# Refining a minibinder against a Bradyrhizobium DUF2971 protein

The target was a DUF2971 domain-containing protein from Bradyrhizobium, and the sequence used may represent just one domain. The binding site was a largely helical surface, with contributions from strands and loops, that mixed hydrophobic and charged residues.

Target sequence: MLYHYCTNHTFLSIIESRAIWLSDFTLSNDRLEGKWLRNLLVERCERENLYPALIERALKFFDLGASRLGAAGFCMSEEGDLLSQWRGYAGDGSGVSIGFSKEYLEALAGALLAQRSGEALSLHRIAYSREDQFNLVESILNDVVRAVKAGALDTGSILAPLEGERKVEVDSQFRNLTASFLSLHLVQYRAKNPAFSEEREWRLISHVLSYSTEESALGDLSKMNFRAGQDRLIPYRVLPLGEASLPRIAEVILGPKNITPSRYVNAALERYGWKDVSVRVSAASYR

Starting binder, 64 residues: MESKDFKHFTPEALRVILKLLEYLRRFALGRIEEYKDDEEFREYVKKYPGFFEDFPEVLEEFKD

Backbone model:
């Protein structure tokens, strides 16, 4: 079971529309989490004794790609009744925690990929420890260093221009490096600051081109919607929660400050066609 | 290059993304002149102009 903490408004929107919103979180969390991967890249390049100008060139490549490849997603926790989650994401305890079937979400992502419906989804547990973050990237960083040492970033000079077989080899290594950096960009949103480790977060993630609002080669997420945030427009994509033999939502937990009678929640679920959903009240102490 | 990290994408989407990243990074190395007669590149700039926003000369030259 994976739990999404949200406001009452968001809860009602989900059950009424029978869909979740994959919100862009590139900008909202990117500043801290993006730097973790960049820092590991720098550390690896220094450990390999690459000279500073070459490291600067590699970082420019990484930064250009990171700014163009974003993510839209849906954040959940393994824990359905955490005070920190109530405070941070559920209207300071006035909202709800929605229990989604992990098995259903995995099946949904797999079915969409197999159908080429344009929805490229994956479900990931977030890495918090430095060791887990290293494990995400170690083999990819090996490939990056290998391509760079083989001349992927070689530009030639007036005295030794890139020509012939050397240019072909450099171009080949450049393509290898590009693929390795893409792998790094894909894992960028699978880590979080260790200070948040109590959240035990899982993310349902789709990768998007940050500058495309038209139909893209990425399929169903080619059409963006927008909602107003406090200081920006927030792109989002709609993911329908289609009918299945598996439970989709199995539980709703009312926050410790939520005064909604359980019978109202059951009536709302029934009205919008949700069956076999248990409703309970948070056991968390709130002060 | 392509173990299992790319299963988030259809093969078509993956090809487009890798090409866009390749073009973008070559321009960061100052190699724009290599593509002046490249029809495939011109189509990518036309379809994804925001991807090249850091290179206004690319947008001006190849946006038709």
């Amino acid at each position: 079971m994976l739990y999404h903490y949200c406001t009452n408004h968001t809860f009602l929107s989900i059950i009424e529309s029978r869909a979740i919103w994959l919100s862009d979180f590139t900008l909202s969390n990117d500043r801290l989490e993006g730097k973790w991967l960049r820092n590991l890249l720098v550390e690896r390049c220094e450990r390999e004794n690459l000279y500073p100008a070459l490291i600067e060139r590699a970082l420019k490549f990484f930064d250009l790609g990171a700014s163009r490849l974003g993510a839209a997603g849906f954040c959940m926790s393994e824990e359905g009744d955490l005070l920190s989650q109530w405070r941070g994401y559920a209207g300071d305890g006035s909202g709800v925690s929605i229990g989604f079937s992990k098995e259903y979400l995995e099946a949904l992502a797999g079915a969409l990929l197999a159908q080429r419906s344009g929805e490229a989804l994956s479900l990931h547990r977030i890495a918090y420890s430095r060791e887990d973050q290293f494990n995400l990237v170690e083999s990819i960083l090996n490939d990056v260093v290998r391509a760079v040492k083989a001349g992927a970033l070689d530009t030639g000079s007036i005295l030794a221009p890139l020509e012939g077989e050397r240019k072909v080899e450099v171009d080949s290594q450049f393509r290898n490096l590009t693929a390795s950096f893409l792998s790094l960009h894909l894992v960028q949103y699978r880590a979080k600051n260790p200070a948040f480790s109590e959240e035990r977060e899982w993310r349902l993630i789709s990768h998007v081109l940050s500058y495309s609002t038209e139909e893209s080669a990425l399929g169903d997420l080619s059409k963006m919607n927008f909602r107003a945030g406090q200081d920006r427009l927030i792109p989002y994509r709609v993911l329908p929660l289609g009918e299945a033999s598996l439970p989709r939502i199995a539980e709703v937990i009312l926050g410790p400050k939520n005064i909604t009678p359980s019978r109202y929640v059951n009536a709302a679920l029934e009205r919008y066609g949700w069956k076999d959903v248990s409703v309970r009240v948070s056991a968390a102490s709130y002060r | 290059m392509e173990s299992k990290d790319f299963k988030h994408f259809t093969p078509e989407a993956l090809r487009v993304i890798l090409k866009l990243l390749e073009y973008l990074r070559r321009f960061a190395l100052g190699r724009i002149e290599e593509y002046k007669d490249d029809e495939e590149f011109r189509e990518y700039v036309k379809k994804y102009p925001g991807f090249f926003e850091d290179f206004p000369e690319v947008l001006e030259e190849f946006k038709d």

All structures and binding effects described here were computed, not measured, and may be mistaken. Each variant was made from, and compared with, the best design so far. Mutations always refer to the binder.

## 1. D5Y/R25Y

D5Y/R25Y was predicted to bind more tightly than the starting design. Loop residue D5 had only grazed the target, whereas Y5 lay against target I140, S183 and V187 and hydrogen-bonded to the backbone of target L136.

In helix 1, Y25 lost arginine's hydrogen bond to target H185, but stayed among target F61, F174 and F181 and added G65 and T178. Either ring may have helped by covering nonpolar surface, and both were carried forward.

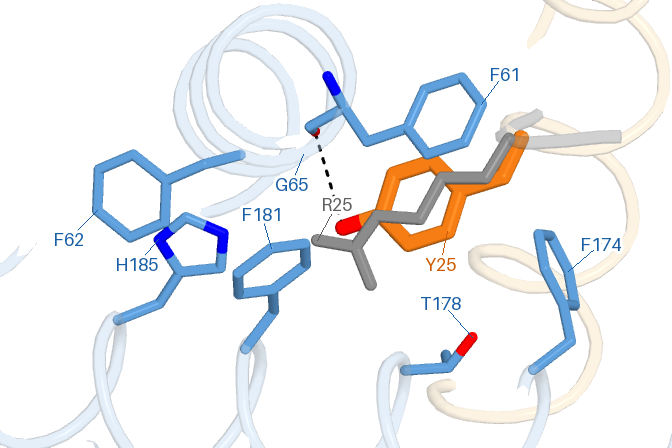
R25Y is shown among target F61, F174, F181 and H185, with the old side chain gray, the new one orange and target residues blue. Each close-up shows one of several predicted models, with close polar atoms joined by dashes; a bond that most other predictions lack is treated as absent in the text.

## 2. E2Y/T10S

E2Y/T10S left predicted binding about the same. Loop position 2, previously without a lasting contact, gained a hydrogen bond to target N176 and touched A179, while the smaller S10 lost threonine's contact with target R116. Gain and loss may have cancelled, and neither mutation was kept.

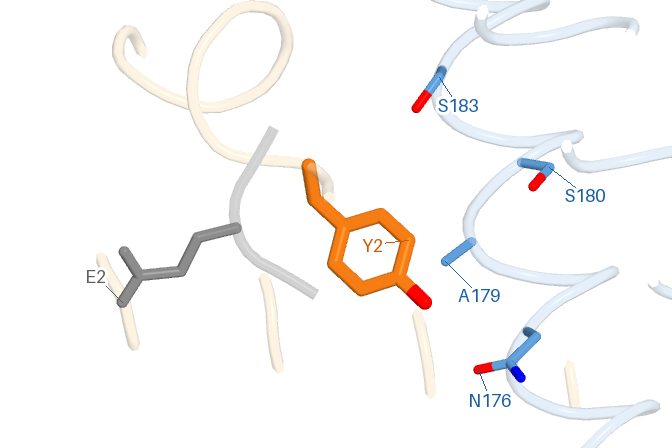
E2Y is shown beside target N176, A179, S180 and S183.

## 3. L18S/L24Q

L18S/L24Q was predicted to be harmful and was discarded. In helix 1, L18 had rested on target A179 and L182, but serine scarcely reached the surface. Q24 retained leucine's contact with target L64 but lost R68. Making this helix face more polar probably cost hydrophobic packing, although the two effects were not separated.

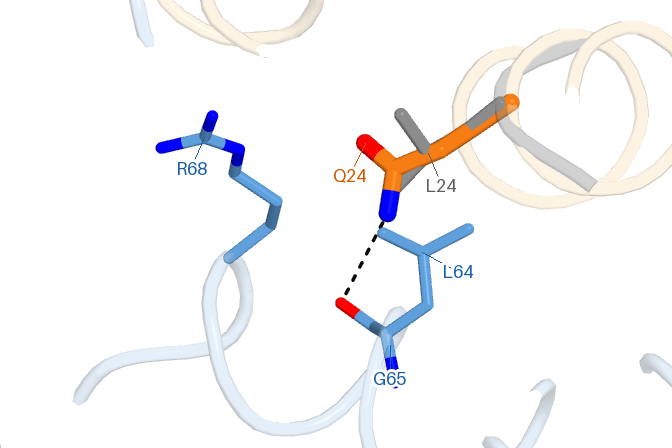
L24Q is shown near target L64, G65 and R68.

## 4. G50I/F51R

The loop variant G50I/F51R was predicted to bind more weakly and was dropped. Position 50 remained marginal to the interface. F51 had contacted target R68 and L209 and hydrogen-bonded to R68 through its own backbone, whereas R51 held no stable contact. Repulsion between the arginines, or the loss of glycine's flexibility, may have displaced the loop.

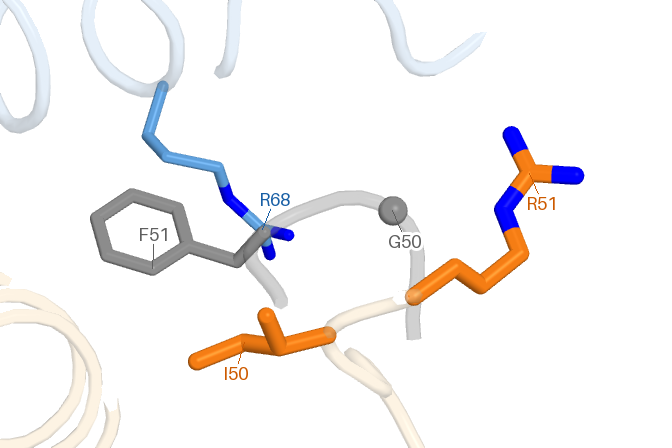
G50I/F51R is shown with target R68, the old binder superimposed on the new pose.

## 5. L21M/Y25V

L21M/Y25V was predicted to be harmless, though no improvement. In helix 1, V25 still touched target F61 and F174 but gave up G65, T178, F181 and tyrosine's hydrogen bond. M21 preserved leucine's contacts and extended to target F181, perhaps compensating for its smaller neighbor. The pair was not adopted.

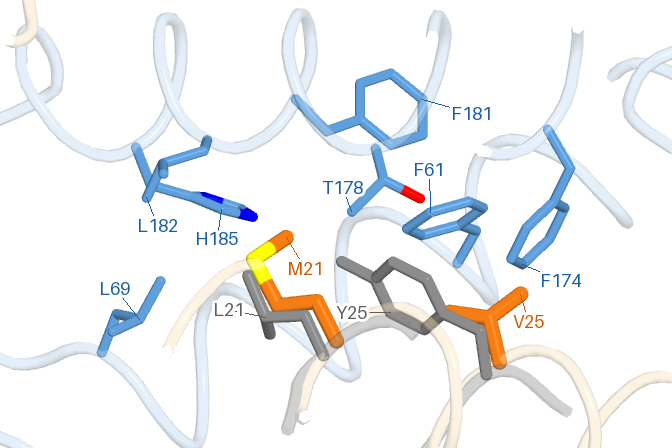
L21M/Y25V is shown among target F61, L69, F174, F181 and L182.

## 6. Y25F/F51V

Tighter binding was predicted for Y25F/F51V, which became the best design so far. F25 kept tyrosine's packing without the hydrogen bond to the target F61 backbone, suggesting that this aromatic patch did not need the hydroxyl.

V51 no longer leaned against target R68, yet retained its backbone hydrogen bond to that residue and its contact with target L209. Elsewhere, binder E34 formed a salt bridge with target K167 while nearing the like-charged D171. Neither mutation could be credited alone.

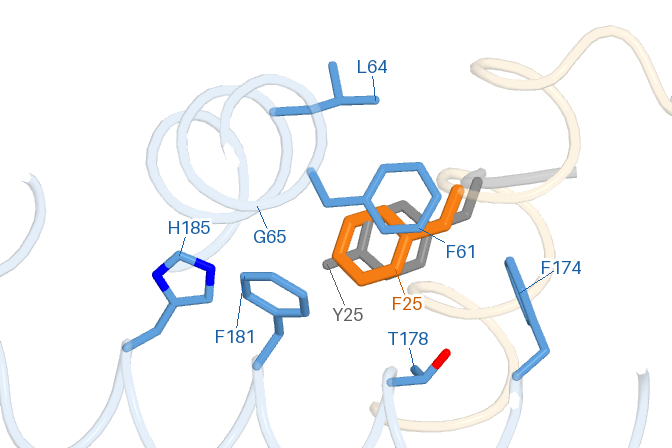
Y25F is shown among target F61, G65, F174, T178 and F181.

## 7. H8V/A13I

H8V/A13I was predicted to be helpful, and both mutations were kept. Loop position 8 exchanged a contact with target S122 for one with A120. In helix 1, where A13 had lacked a stable partner, isoleucine reached target G118 and L218. Added nonpolar contact plausibly outweighed the loss of salt bridges from binder R31 and E34.

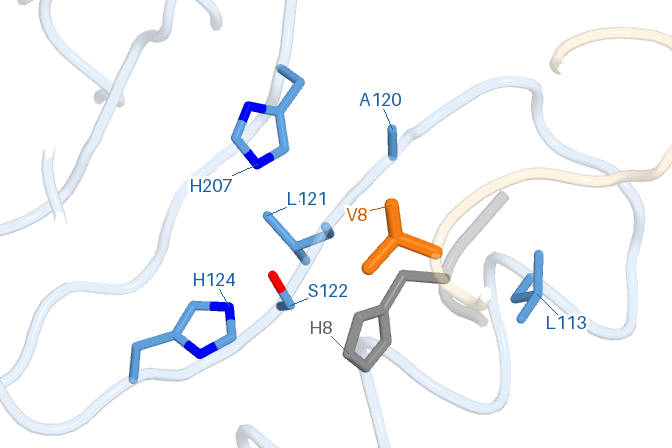
H8V is shown beside target L113, A120, L121 and S122.

## 8. V8P/E53K

V8P/E53K made little difference to predicted binding and was set aside. P8 kept valine's contact with target A120 and added S122, while binder I13 lost target L218. Loop position 53 only skimmed the target with either charge, which may explain why the reversal was tolerated.

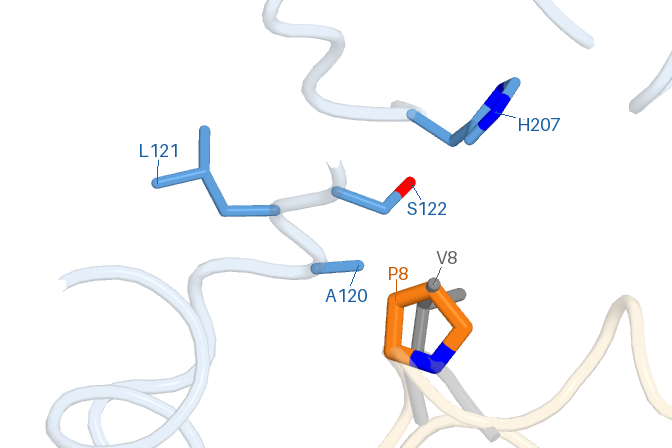
V8P is shown near target A120, L121, S122 and H207.

## 9. K7Q/L21R

K7Q/L21R was predicted to be neutral and was not retained. Loop position 7 merely brushed target L113 before and after. In helix 1, R21 lost leucine's contact with target L69 but kept L182, and hydrogen-bonded to target H185 and the G65 backbone. These polar partners may have offset the cost of placing a charge in hydrophobic surroundings.

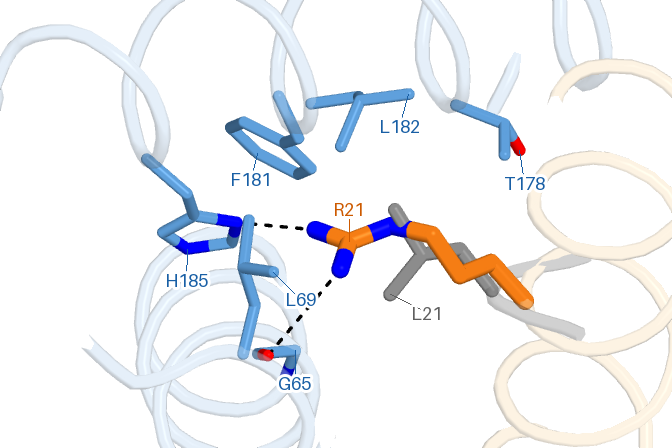
L21R is shown among target G65, L69, L182 and H185.

## 10. R26A/I32G

R26A/I32G was predicted to bind more tightly and was carried forward. In helix 1, A26 stayed against target F174 but surrendered arginine's salt bridge to target D171, which paired with binder R31 instead. Binder L29 also gained target L153 and F174.

Position 32, in helix 2, had no persistent target contact in either form. The benefit may therefore have been indirect, with smaller side chains letting neighboring residues settle against the target.

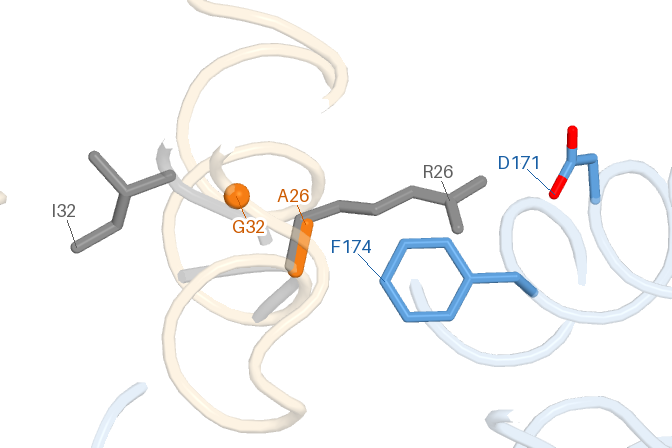
R26A/I32G is shown with target D171 and F174.

## 11. V8H/I13A

V8H/I13A, which restored two starting residues, was predicted to be harmless. Position 8 moved from target A120 back to S122, and A13 touched target A217 but lost G118 and L218. The contacts did not explain why undoing an earlier gain cost so little. V8 and I13 stayed in place, though their value now looked less certain.

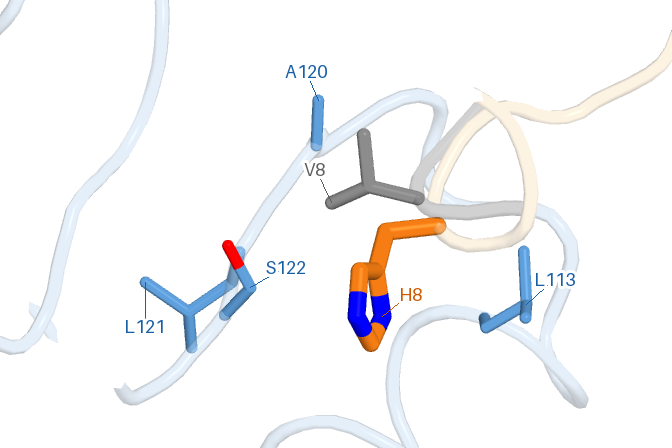
V8H is shown beside target L113, A120, L121 and S122.

## 12. I13A/L29F

Weaker binding was predicted for I13A/L29F, so it was rejected. A13 again lost target G118 and L218. At the end of helix 1, F29 traded target T155 for K60, while binder A28 lost its packing against target K60 and F61. Since I13A had been tolerated alongside V8H, crowding by the ring was the likelier cause, but L29F was never tried alone.

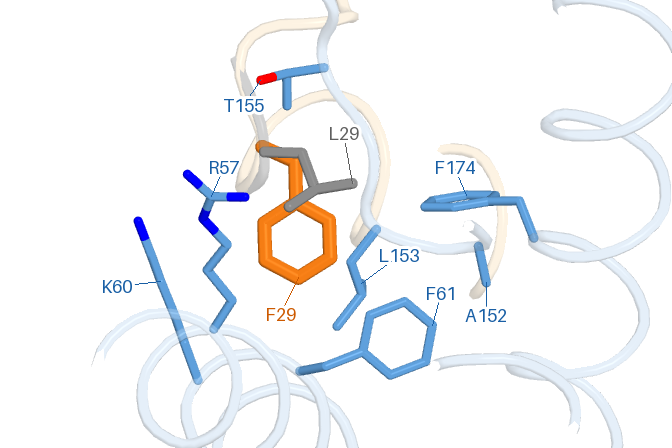
L29F is shown among target R57, K60, F61, L153, T155 and F174.

## 13. M1L/L29I

With M1L/L29I, predicted binding was essentially unchanged, and neither mutation was kept. The binder's first residue let go of target D143 and N176, suggesting that those contacts mattered little. I29 retained all of leucine's partners except target L153, consistent with a pocket suited to an aliphatic side chain of this size.

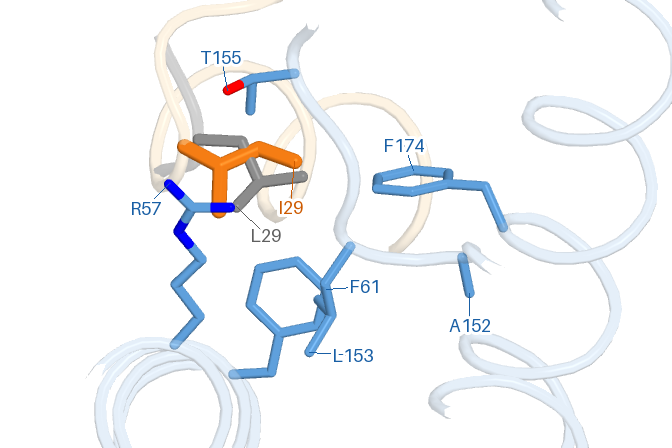
L29I is shown among target R57, F61, L153, T155 and F174.

## 14. F6I/F25D

F6I/F25D was predicted to be harmful and was discarded. Loop residue I6 kept phenylalanine's contacts with target L182 and L186 and exchanged A179 for S183. D25 lost target T178 and F181 and placed a carboxylate against target F61 and F174. Stripping water from that charge was probably costly, though F6I may also have contributed.

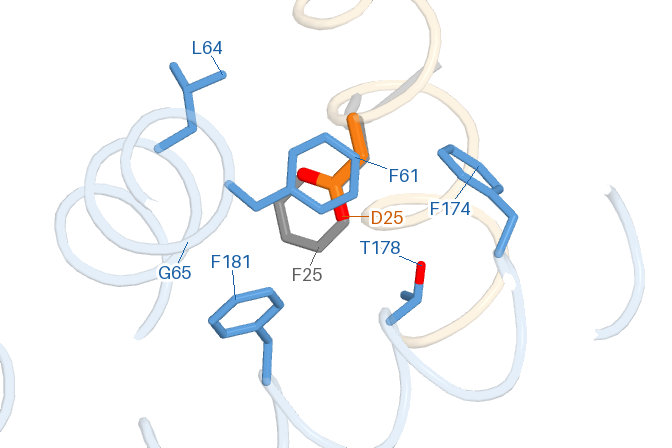
F25D is shown among target F61, F174, T178 and F181.

## 15. E22L/E34R

E22L/E34R was predicted to bind more weakly and was not kept. In helix 1, L22 touched target F174 and R175 as glutamate had. In helix 2, E34 had paired with target K167 while lying near D171, and R34 reversed that attraction and repulsion.

The pair removed negative charge near basic target residues, which may have been unfavorable. Binder Y5, A28 and L29 also lost some packing, so the cause remained uncertain.

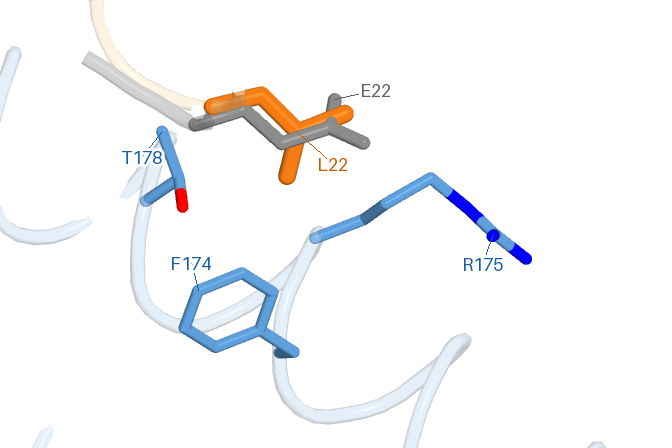
E22L is shown beside target F174, R175 and T178.

## The final design

Variant 10 was the best overall. It carried D5Y/H8V/A13I/R25F/R26A/I32G/F51V and was predicted to bind far more tightly than the starting design, with a confidently modelled interface.

Final sequence: MESKYFKVFTPEILRVILKLLEYLFAFALGRGEEYKDDEEFREYVKKYPGVFEDFPEVLEEFKD

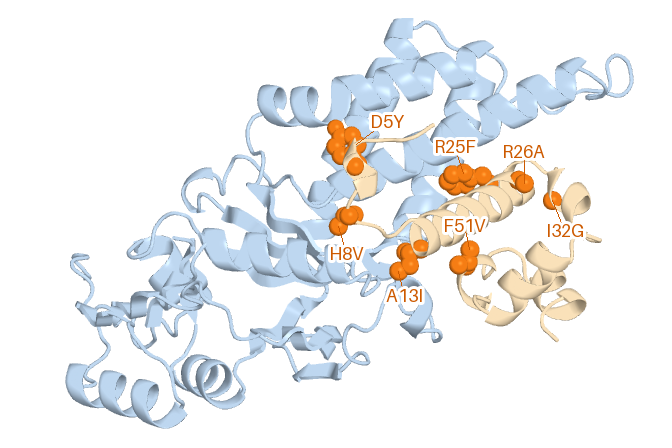
The whole final complex is shown with the target pale blue, the binder pale orange and side chains that differ from the start as orange spheres.

## What this target wants from a binder

The predictions favored a largely hydrophobic face on binder helix 1. There, I17, L18 and L21 gathered around target L182, L24 covered target L64, and F25 met target F61, F174 and F181. Binder position 29 suited leucine or isoleucine, while position 21 also tolerated methionine or a hydrogen-bonded arginine.

Around this core, the favored binder had aromatic Y5 and F6 against target I140 and L186 respectively, small residues at 26 and 32, and a nonpolar residue at 51 whose backbone bonded to target R68. Binder E12, R31, E34 and D54 formed salt bridges with target R116, D171, K167 and R68 respectively.

The predictions disfavored variants with polar residues at binder positions 18 and 24, aspartate at 25, phenylalanine at 29, G50I/F51R or E22L/E34R. Because every mutation was tried with a partner, these preferences were firmer for the pairs than for any single position.